The target is very short patch repair endonuclease from Alphaproteobacteria: MDATRSRIMRAVKSSNTGPERALRRALHARGFRFRLNDASLPGAPDIVLPRWRAVIFVHGCFWHRHDCPRGARTPATNVDYWTRKLSRNAERDRENAKALRALGWRVRIVWECELKPIDGAANAAARWLRRATPTRRGHR

The starting design is an 80-residue minibinder: HFTESQKESIIFLQENAKKLRKILKAVLKVVKDPEARRKLRKSFRRFRKAVKKSAKTGKTDEAYVAREEFKELALYYLAQ

The two are predicted to dock like this:
Amino acid sequence: MDATRSRIMRAVKSSNTGPERALRRALHARGFRFRLNDASLPGAPDIVLPRWRAVIFVHGCFWHRHDCPRGARTPATNVDYWTRKLSRNAERDRENAKALRALGWRVRIVWECELKPIDGAANAAARWLRRATPTRRGHR
Amino acid sequence: HFTESQKESIIFLQENAKKLRKILKAVLKVVKDPEARRKLRKSFRRFRKAVKKSAKTGKTDEAYVAREEFKELALYYLAQ
Repeated sequence: MDATRSRIMRAVKSSNTGPERALRRALHARGFRFRLNDASLPGAPDIVLPRWRAVIFVHGCFWHRHDCPRGARTPATNVDYWTRKLSRNAERDRENAKALRALGWRVRIVWECELKPIDGAANAAARWLRRATPTRRGHR
Repeated sequence: HFTESQKESIIFLQENAKKLRKILKAVLKVVKDPEARRKLRKSFRRFRKAVKKSAKTGKTDEAYVAREEFKELALYYLAQ
């Protein structure tokens, strides 16, 4: 696959930035600091919070087979192709979460449908993050 | 009357449609098969229509599904 096609594919994959950005702003407003899209970690998690030893994936419901009205709908065409593709995505998601947890990271999935409203999703994520004690400079 | 959450979703979907329209143009520059191009345009039109319907009804799930169907179709043909 050439570089032009690869760039277009990345643009397609990153086109759903609004709700993810809103979640990031809401977490930042709540005092959380993070890195984005860390390619050095399994699955390149969308939000990486090292002080909380945590990663958050923001998943599109259709693409990642969420059990909700958006994710449960079967494509109208090329059903076999999409069924296999979406099943591989779900399997890859499980493998990445397992690998991250083996490396000592806590993993949370935030589904796009749960970002209505954004403050509810941010509050739930914040509560989940705060279940752990944050790592301080000089703290092991 | 629409809730604030519904209004936010509708605005986001409208912005999505603008971005994906530009992406469709880029896809069509590299996807040459006439049937693939026809299917891509049809899928994008369906997404745009679903967004317009959401703006009238406040119900957004159909638009989000159509958005993902378009994205998957684009990725499929880009990988060919």

The binder meets the target with helices 1 and 3. The site runs from a target helix bearing R5, I8, M9 and V12, through a loop at S15 and N16, to the aromatic F62, W63 and W82 and the basic R70 and R73. All structures and binding effects here are computed estimates that only experiments could confirm. Each variant is compared with its parent, the best design up to that point.

Do F12N and N16V in helix 1, with V65Y and E72A in helix 3, reduce the binder's affinity? No, they are predicted to raise it greatly, and this variant becomes the parent. The new tyrosine keeps contact with target R73 and adds a hydrogen bond to the backbone of target T74. Alanine 72 still rests on target W82, plausibly suiting that aromatic surface better than a charged glutamate. Both helix 1 substitutions give up contacts, but none of the four can be credited separately.

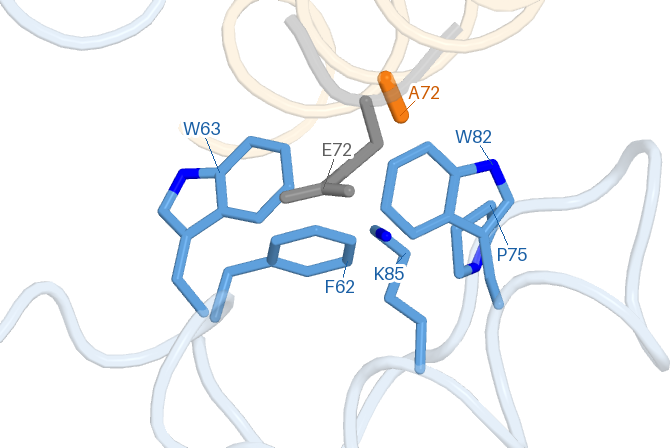
E72A near target F62, W63 and W82, with the old side chain gray, the new one orange and target residues blue. The close-ups each come from a single predicted structure, whose polar contacts are dashed; the text goes by what most predictions agree on, which may be fewer bonds.

Would a variant with L20H and Y76H be predicted to bind more weakly than the parent, or more strongly? Much more weakly, by the prediction. Histidine 20 hydrogen-bonds to target S15, where leucine simply packed. In helix 3, tyrosine 76 lay against target N78 and Y81, while histidine lies against Y81 and W82. The new bond may not repay the loss of nonpolar surface.

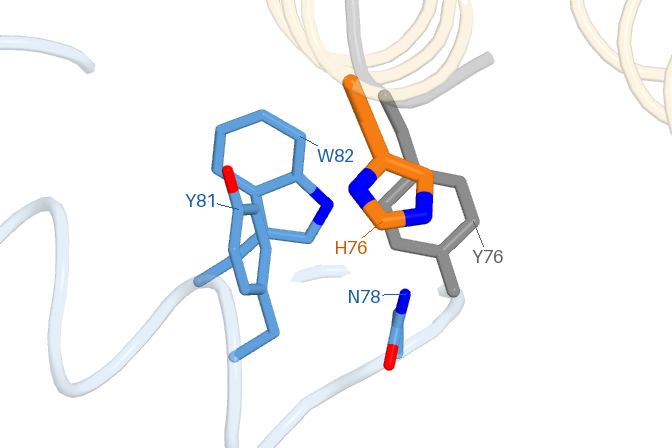
Y76H beside target N78, Y81 and W82.

True or false: E68R, with Q80Y at the binder's tail, would favor binding. False; the modelled binding is weaker. Glutamate 68 sat against target F62 and W63, hydrogen-bonding to the latter. Arginine instead reaches target A44 and F57 and pairs with D46, and the whole binder shifts. Position 80 only grazes target R5 either way, so the charge reversal near the target's arginines is the likelier cause.

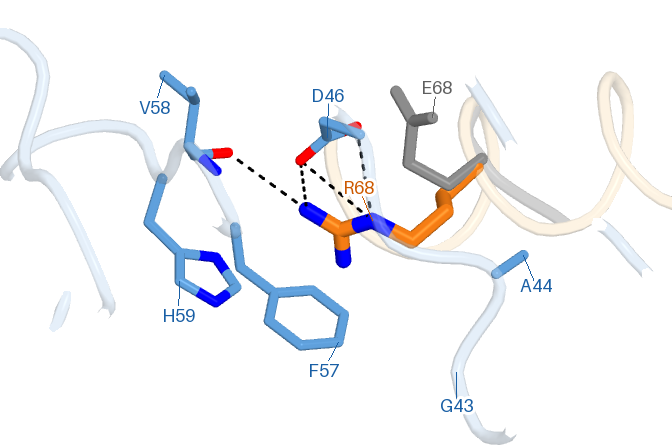
E68R near target A44, D46 and F57, with the old binder laid onto the new pose.

Were the binder to carry L20E, E62D, E68I and L78Y, how would it fare? It is predicted to do far worse than the parent. Glutamate 20 loses leucine's hold on target S15, and the shorter aspartate 62 no longer pairs with target R73. Isoleucine 68 stays against target F62 and W63 but cannot hydrogen-bond through its side chain. Tyrosine 78 adds contact with target R5, which apparently does not offset the rest.

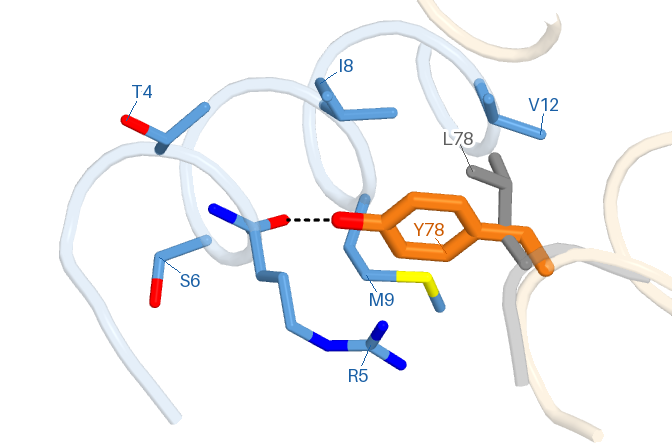
L78Y among target R5, I8, M9 and V12.

Is binding gained or reduced with K71Q and A74M, both in helix 3? Gained, according to the prediction, and both are carried forward. Glutamine keeps lysine's packing against target V12 and W63, but trades a hydrogen bond to target N16 for bonds to S15 and the V12 backbone. Methionine settles onto target V12, which alanine hardly reached. A neutral polar group beside a longer nonpolar chain seems to suit this junction of helix and loop.

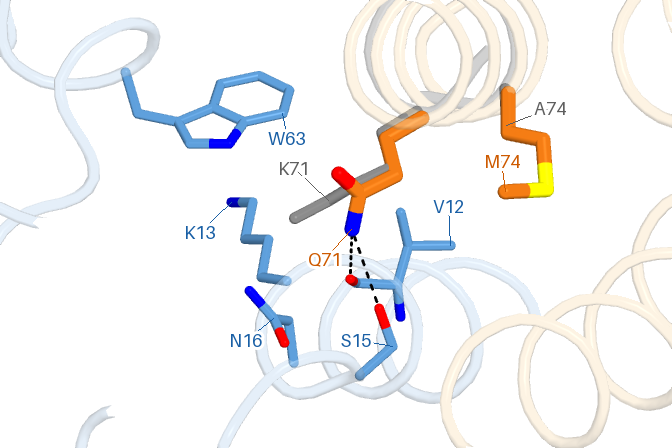
K71Q and A74M around target V12, S15, N16 and W63.

Do V31S, A72W, Y76V and A79Y hurt binding? Yes, they are expected to hurt it badly. Tyrosine 79 spreads across target M1, M9, Y81 and W82, but valine 76 gives up target N78 and Y81. Tryptophan 72 touches target F62 and P75 while leaving W82, and serine 31, in a loop, loses a faint contact with target R5. Moving the bulk around may spoil how helix 3 sits.

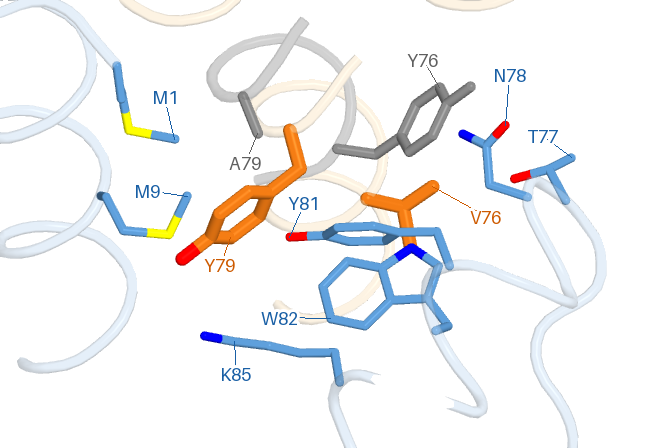
A79Y and Y76V near target M1, M9, N78, Y81 and W82.

Does E68D reduce the binder's affinity? No, the computed affinity rises, and this becomes the parent. Aspartate still packs against target F62 but loses the salt bridges that glutamate had by now formed with target R70 and R73. It also no longer sits close to target E112. Relief of that repulsion could help, although the contacts alone do not clearly explain the gain.

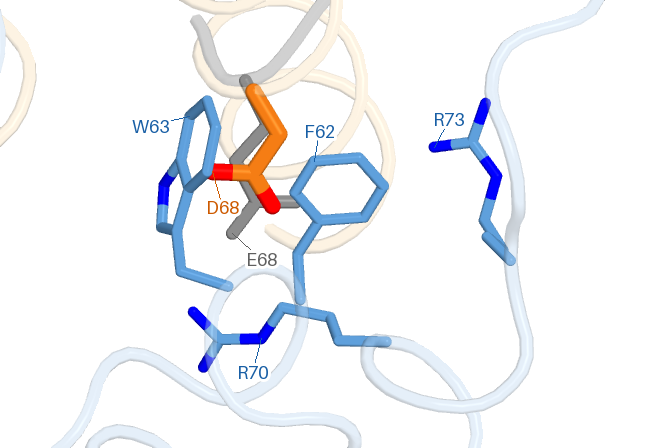
E68D beside target F62, W63, R70 and R73.

Would a variant with E69M and Y77Q be expected to bind more weakly or more strongly? Probably neither, so the parent stays. Methionine 69 keeps glutamate's contact with target P75 and adds F62. Position 77 hydrogen-bonds to target R5 through its backbone, which glutamine can do as well as tyrosine.

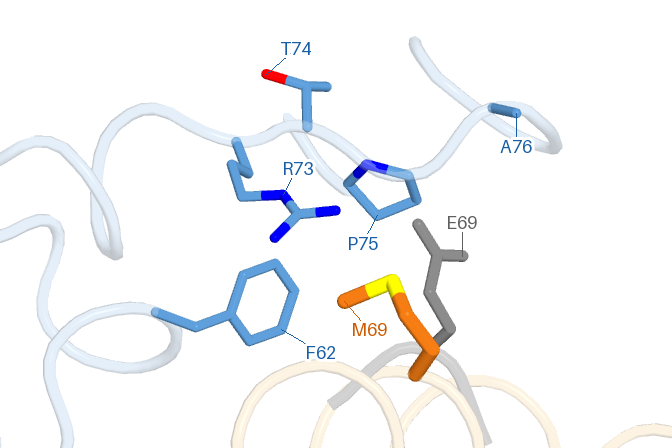
E69M near target F62 and P75.

True or false: A26Y and V30Y, late in helix 1, would favor binding. False; they are predicted to weaken it. Tyrosine 26 touches target I8, as alanine did. Tyrosine 30 still bonds to target R5 but loses valine's packing on I8, and the backbone bond from binder Y77 to that arginine disappears. Two large rings may be too much for this corner.

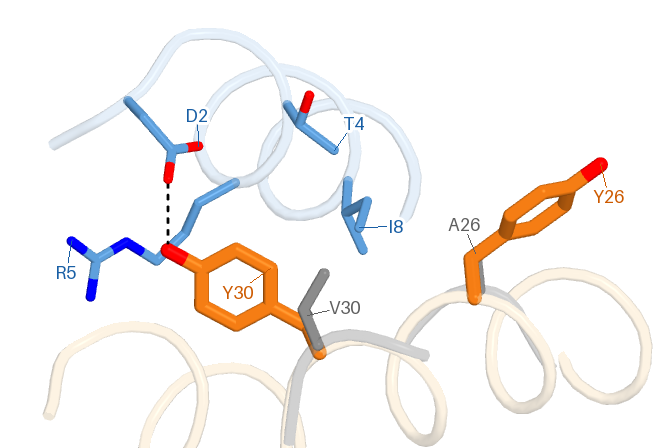
V30Y and A26Y against target R5 and I8.

How would the binder fare with E69W and L75D? Far worse than the parent, as modelled. Tryptophan 69 simply keeps the contact with target P75. Leucine 75, however, nestled among target M9, V12, K13, W63 and W82. Aspartate gains a salt bridge to target K85 and a hydrogen bond to Y81, but lets go of V12 and K13. Putting a charge in this largely hydrophobic pocket is probably the main cost.

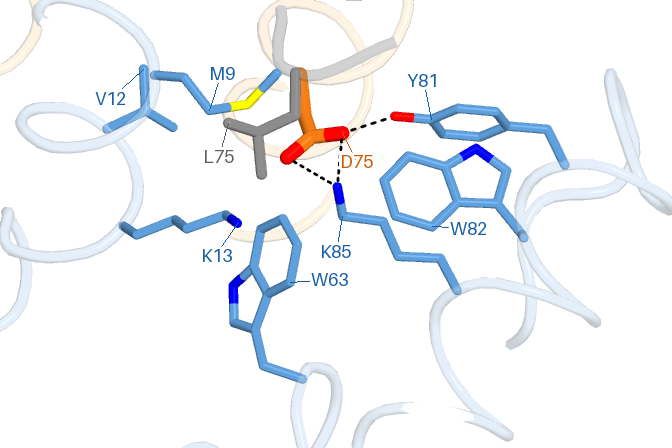
L75D among target M9, V12, W63, Y81, W82 and K85.

Is binding gained or reduced with E8K and D68N? Sharply reduced, in the model. Position 8, early in helix 1, goes from brushing target I118 to no stable contact. Asparagine 68 stays on target F62 and even hydrogen-bonds to the R70 backbone, so the local contacts say little. Both substitutions make the binder more positive, which may be unwelcome against a target so rich in arginine.

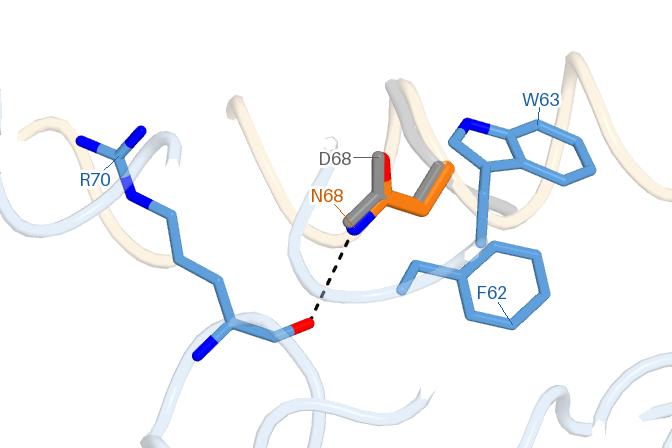
D68N beside target F62, W63 and R70.

Do V27I and E69D hurt binding? No, predicted binding is essentially unchanged, and neither is kept. Isoleucine 27 reaches target I8 more fully than valine, while aspartate 69 exchanges packing on target P75 for contact with A76 and a salt bridge to R73. These plausible additions bring no net benefit.

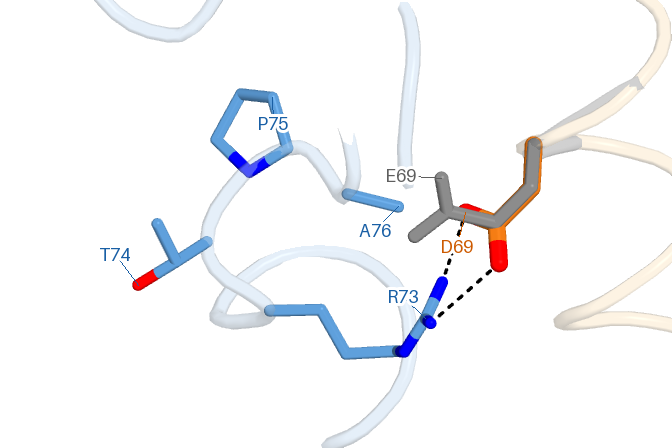
E69D near target R73, P75 and A76.

Do Y64E and R67M reduce the binder's affinity? No, they are expected to raise it, giving a new parent. Glutamate 64 packs against target R70 as tyrosine did, and adds salt bridges to R70 and K116. Methionine 67 hardly touches the target and forfeits arginine's salt bridge to target E112, but it also removes a positive charge from beside R70. Better charge matching is a reasonable reading of the pair.

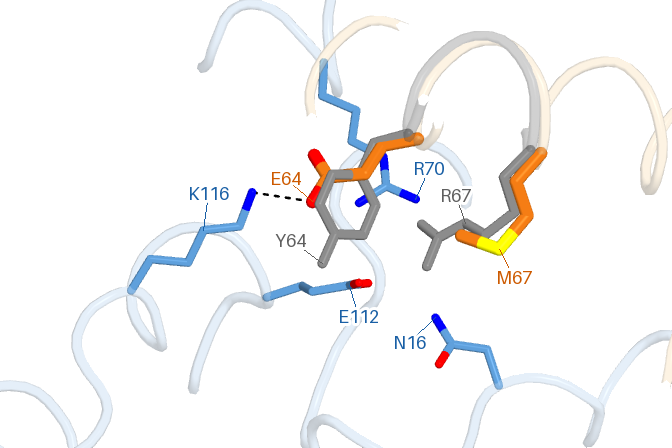
Y64E and R67M near target N16, R70, E112 and K116.

Would a variant with Q71H and A72N be predicted to bind more weakly or more strongly? Far more weakly, most likely, and the model cannot place it reliably. In the parent, glutamine 71 bonds to target S15 and packs against V12 and W63, while alanine 72 rests on target W82. A rigid ring and a larger polar neighbor may not fit there, but no trustworthy contacts are available to check.

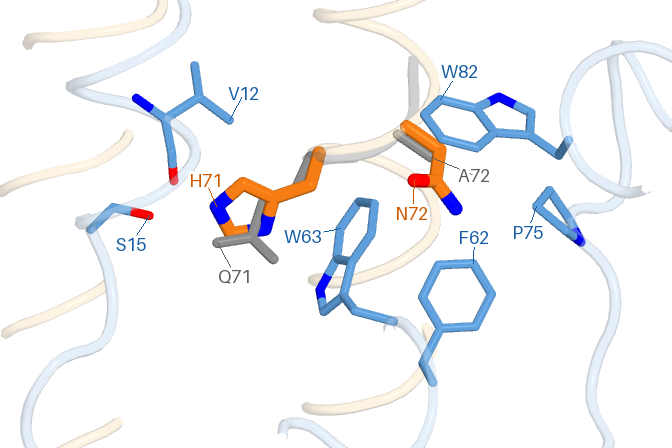
Q71H and A72N laid onto the parent's pose, near target V12, S15, W63 and W82.

True or false: T60G and L73M, in helix 3, would favor binding. False; computed binding stays about level, and the parent stands. Glycine loses threonine's hydrogen bond to target K116, suggesting that this bond is dispensable. Methionine 73, like leucine, only skims target T77.

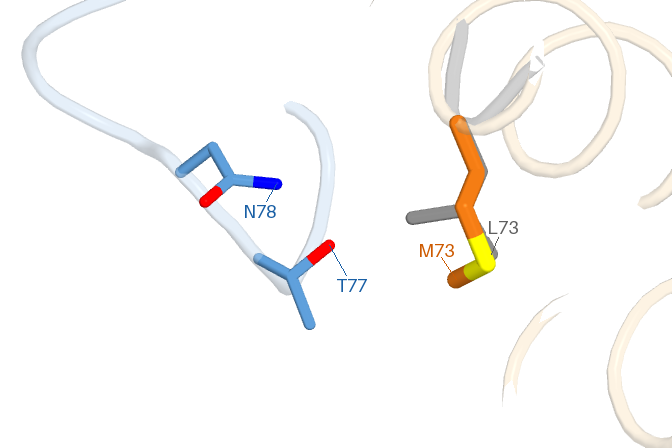
L73M near target T77 and N78.

Were the binder to carry D61L and A79T, how would it fare? It is expected to be on par with the parent, which is retained. Neither residue at 61 holds a lasting contact with the target. Threonine 79 packs more closely than alanine against target M1 and M9, with no apparent reward.

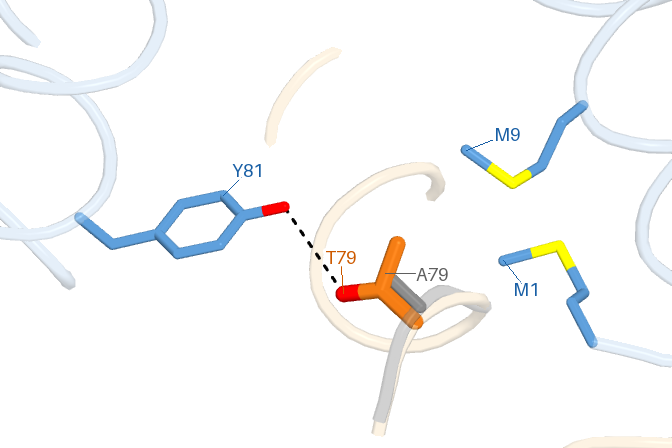
A79T near target M1, M9 and Y81.

Is binding gained or reduced with V31E? Neither, by the prediction, so it is not adopted. A glutamate near target R5 might seem to promise a salt bridge, but this loop position only grazes the arginine with either side chain.

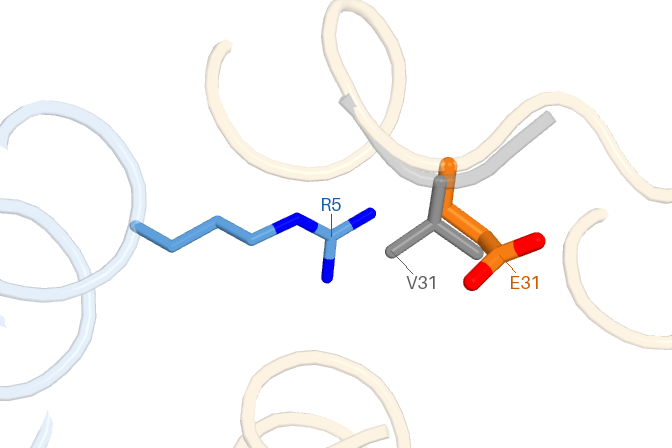
V31E beside target R5.

Do E64A and A79V hurt binding? No, the estimate barely moves, and the parent is kept. Alanine 64 still touches target R70 but loses both salt bridges, while valine 79 packs against target M1 and M9. Unless the two effects cancel, those bridges matter little, and the earlier gain may owe more to removing binder R67 or Y64.

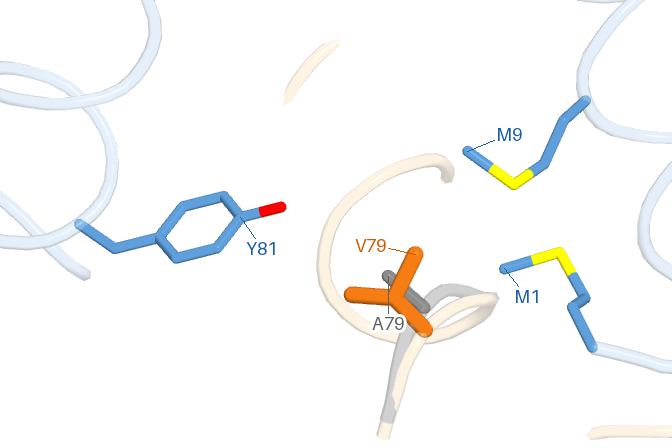
A79V near target M1, M9 and Y81.

Do Y65L and E69D reduce the binder's affinity? No, they are predicted to leave it about where it is, and neither is carried forward. Leucine 65 packs against target R70 and R73 as tyrosine did, and bonds to R73 through its backbone, so a ring seems optional. Aspartate 69 trades contact with target P75 and a bond to the A76 backbone for a salt bridge to R73.

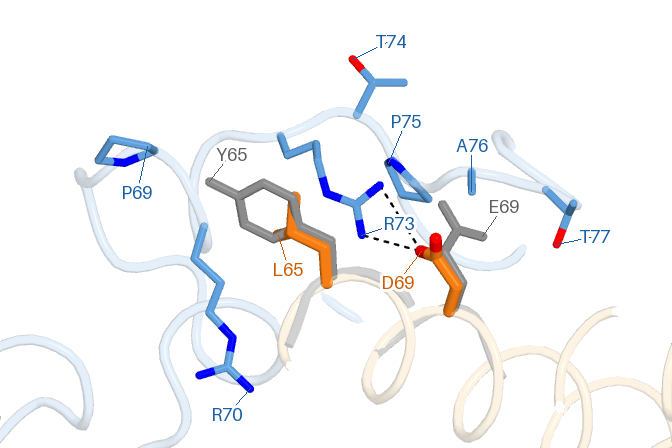
E69D and Y65L near target R70, R73, P75 and A76.

The best design overall carries F12N, N16V, Y64E, V65Y, R67M, E68D, K71Q, E72A and A74M. It has a confidently modelled interface and is predicted to bind far better than the starting design: HFTESQKESIINLQEVAKKLRKILKAVLKVVKDPEARRKLRKSFRRFRKAVKKSAKTGKTDEAEYAMDEFQALMLYYLAQ

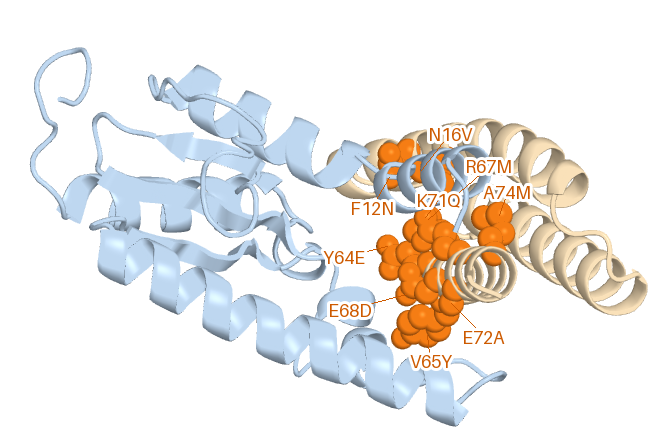
The final complex, with the target pale blue, the binder pale orange and side chains that differ from the start as orange spheres.

The predictions favor a hydrophobic core built on helix 3. Binder L75 fills the pocket formed by target M9, V12, W63 and W82, flanked by M74 and L78. A small A72 and an aromatic Y76 face the target's aromatic patch, and binder Q71 supplies a neutral hydrogen bond to target S15. In helix 1, nonpolar L20 and I23 and compact A26 and V30 follow the target from S15 back to R5, which the backbone at binder positions 30, 77 and 78 holds.

Near target F62, R70 and R73, the predictions favor a short acid at binder position 68, a sizeable packing residue at 65, and acidic or neutral side chains at 64 and 67. Position 69 and peripheral sites such as 31, 61 and 73 look tolerant. The things to avoid appear to be added positive charge, a charge at 75, polar replacements at 20, and extra bulk at 26, 30 or 72, though these warnings all come from combined substitutions. An extra salt bridge or hydrogen bond is no guarantee of better predicted binding, especially when it costs hydrophobic packing.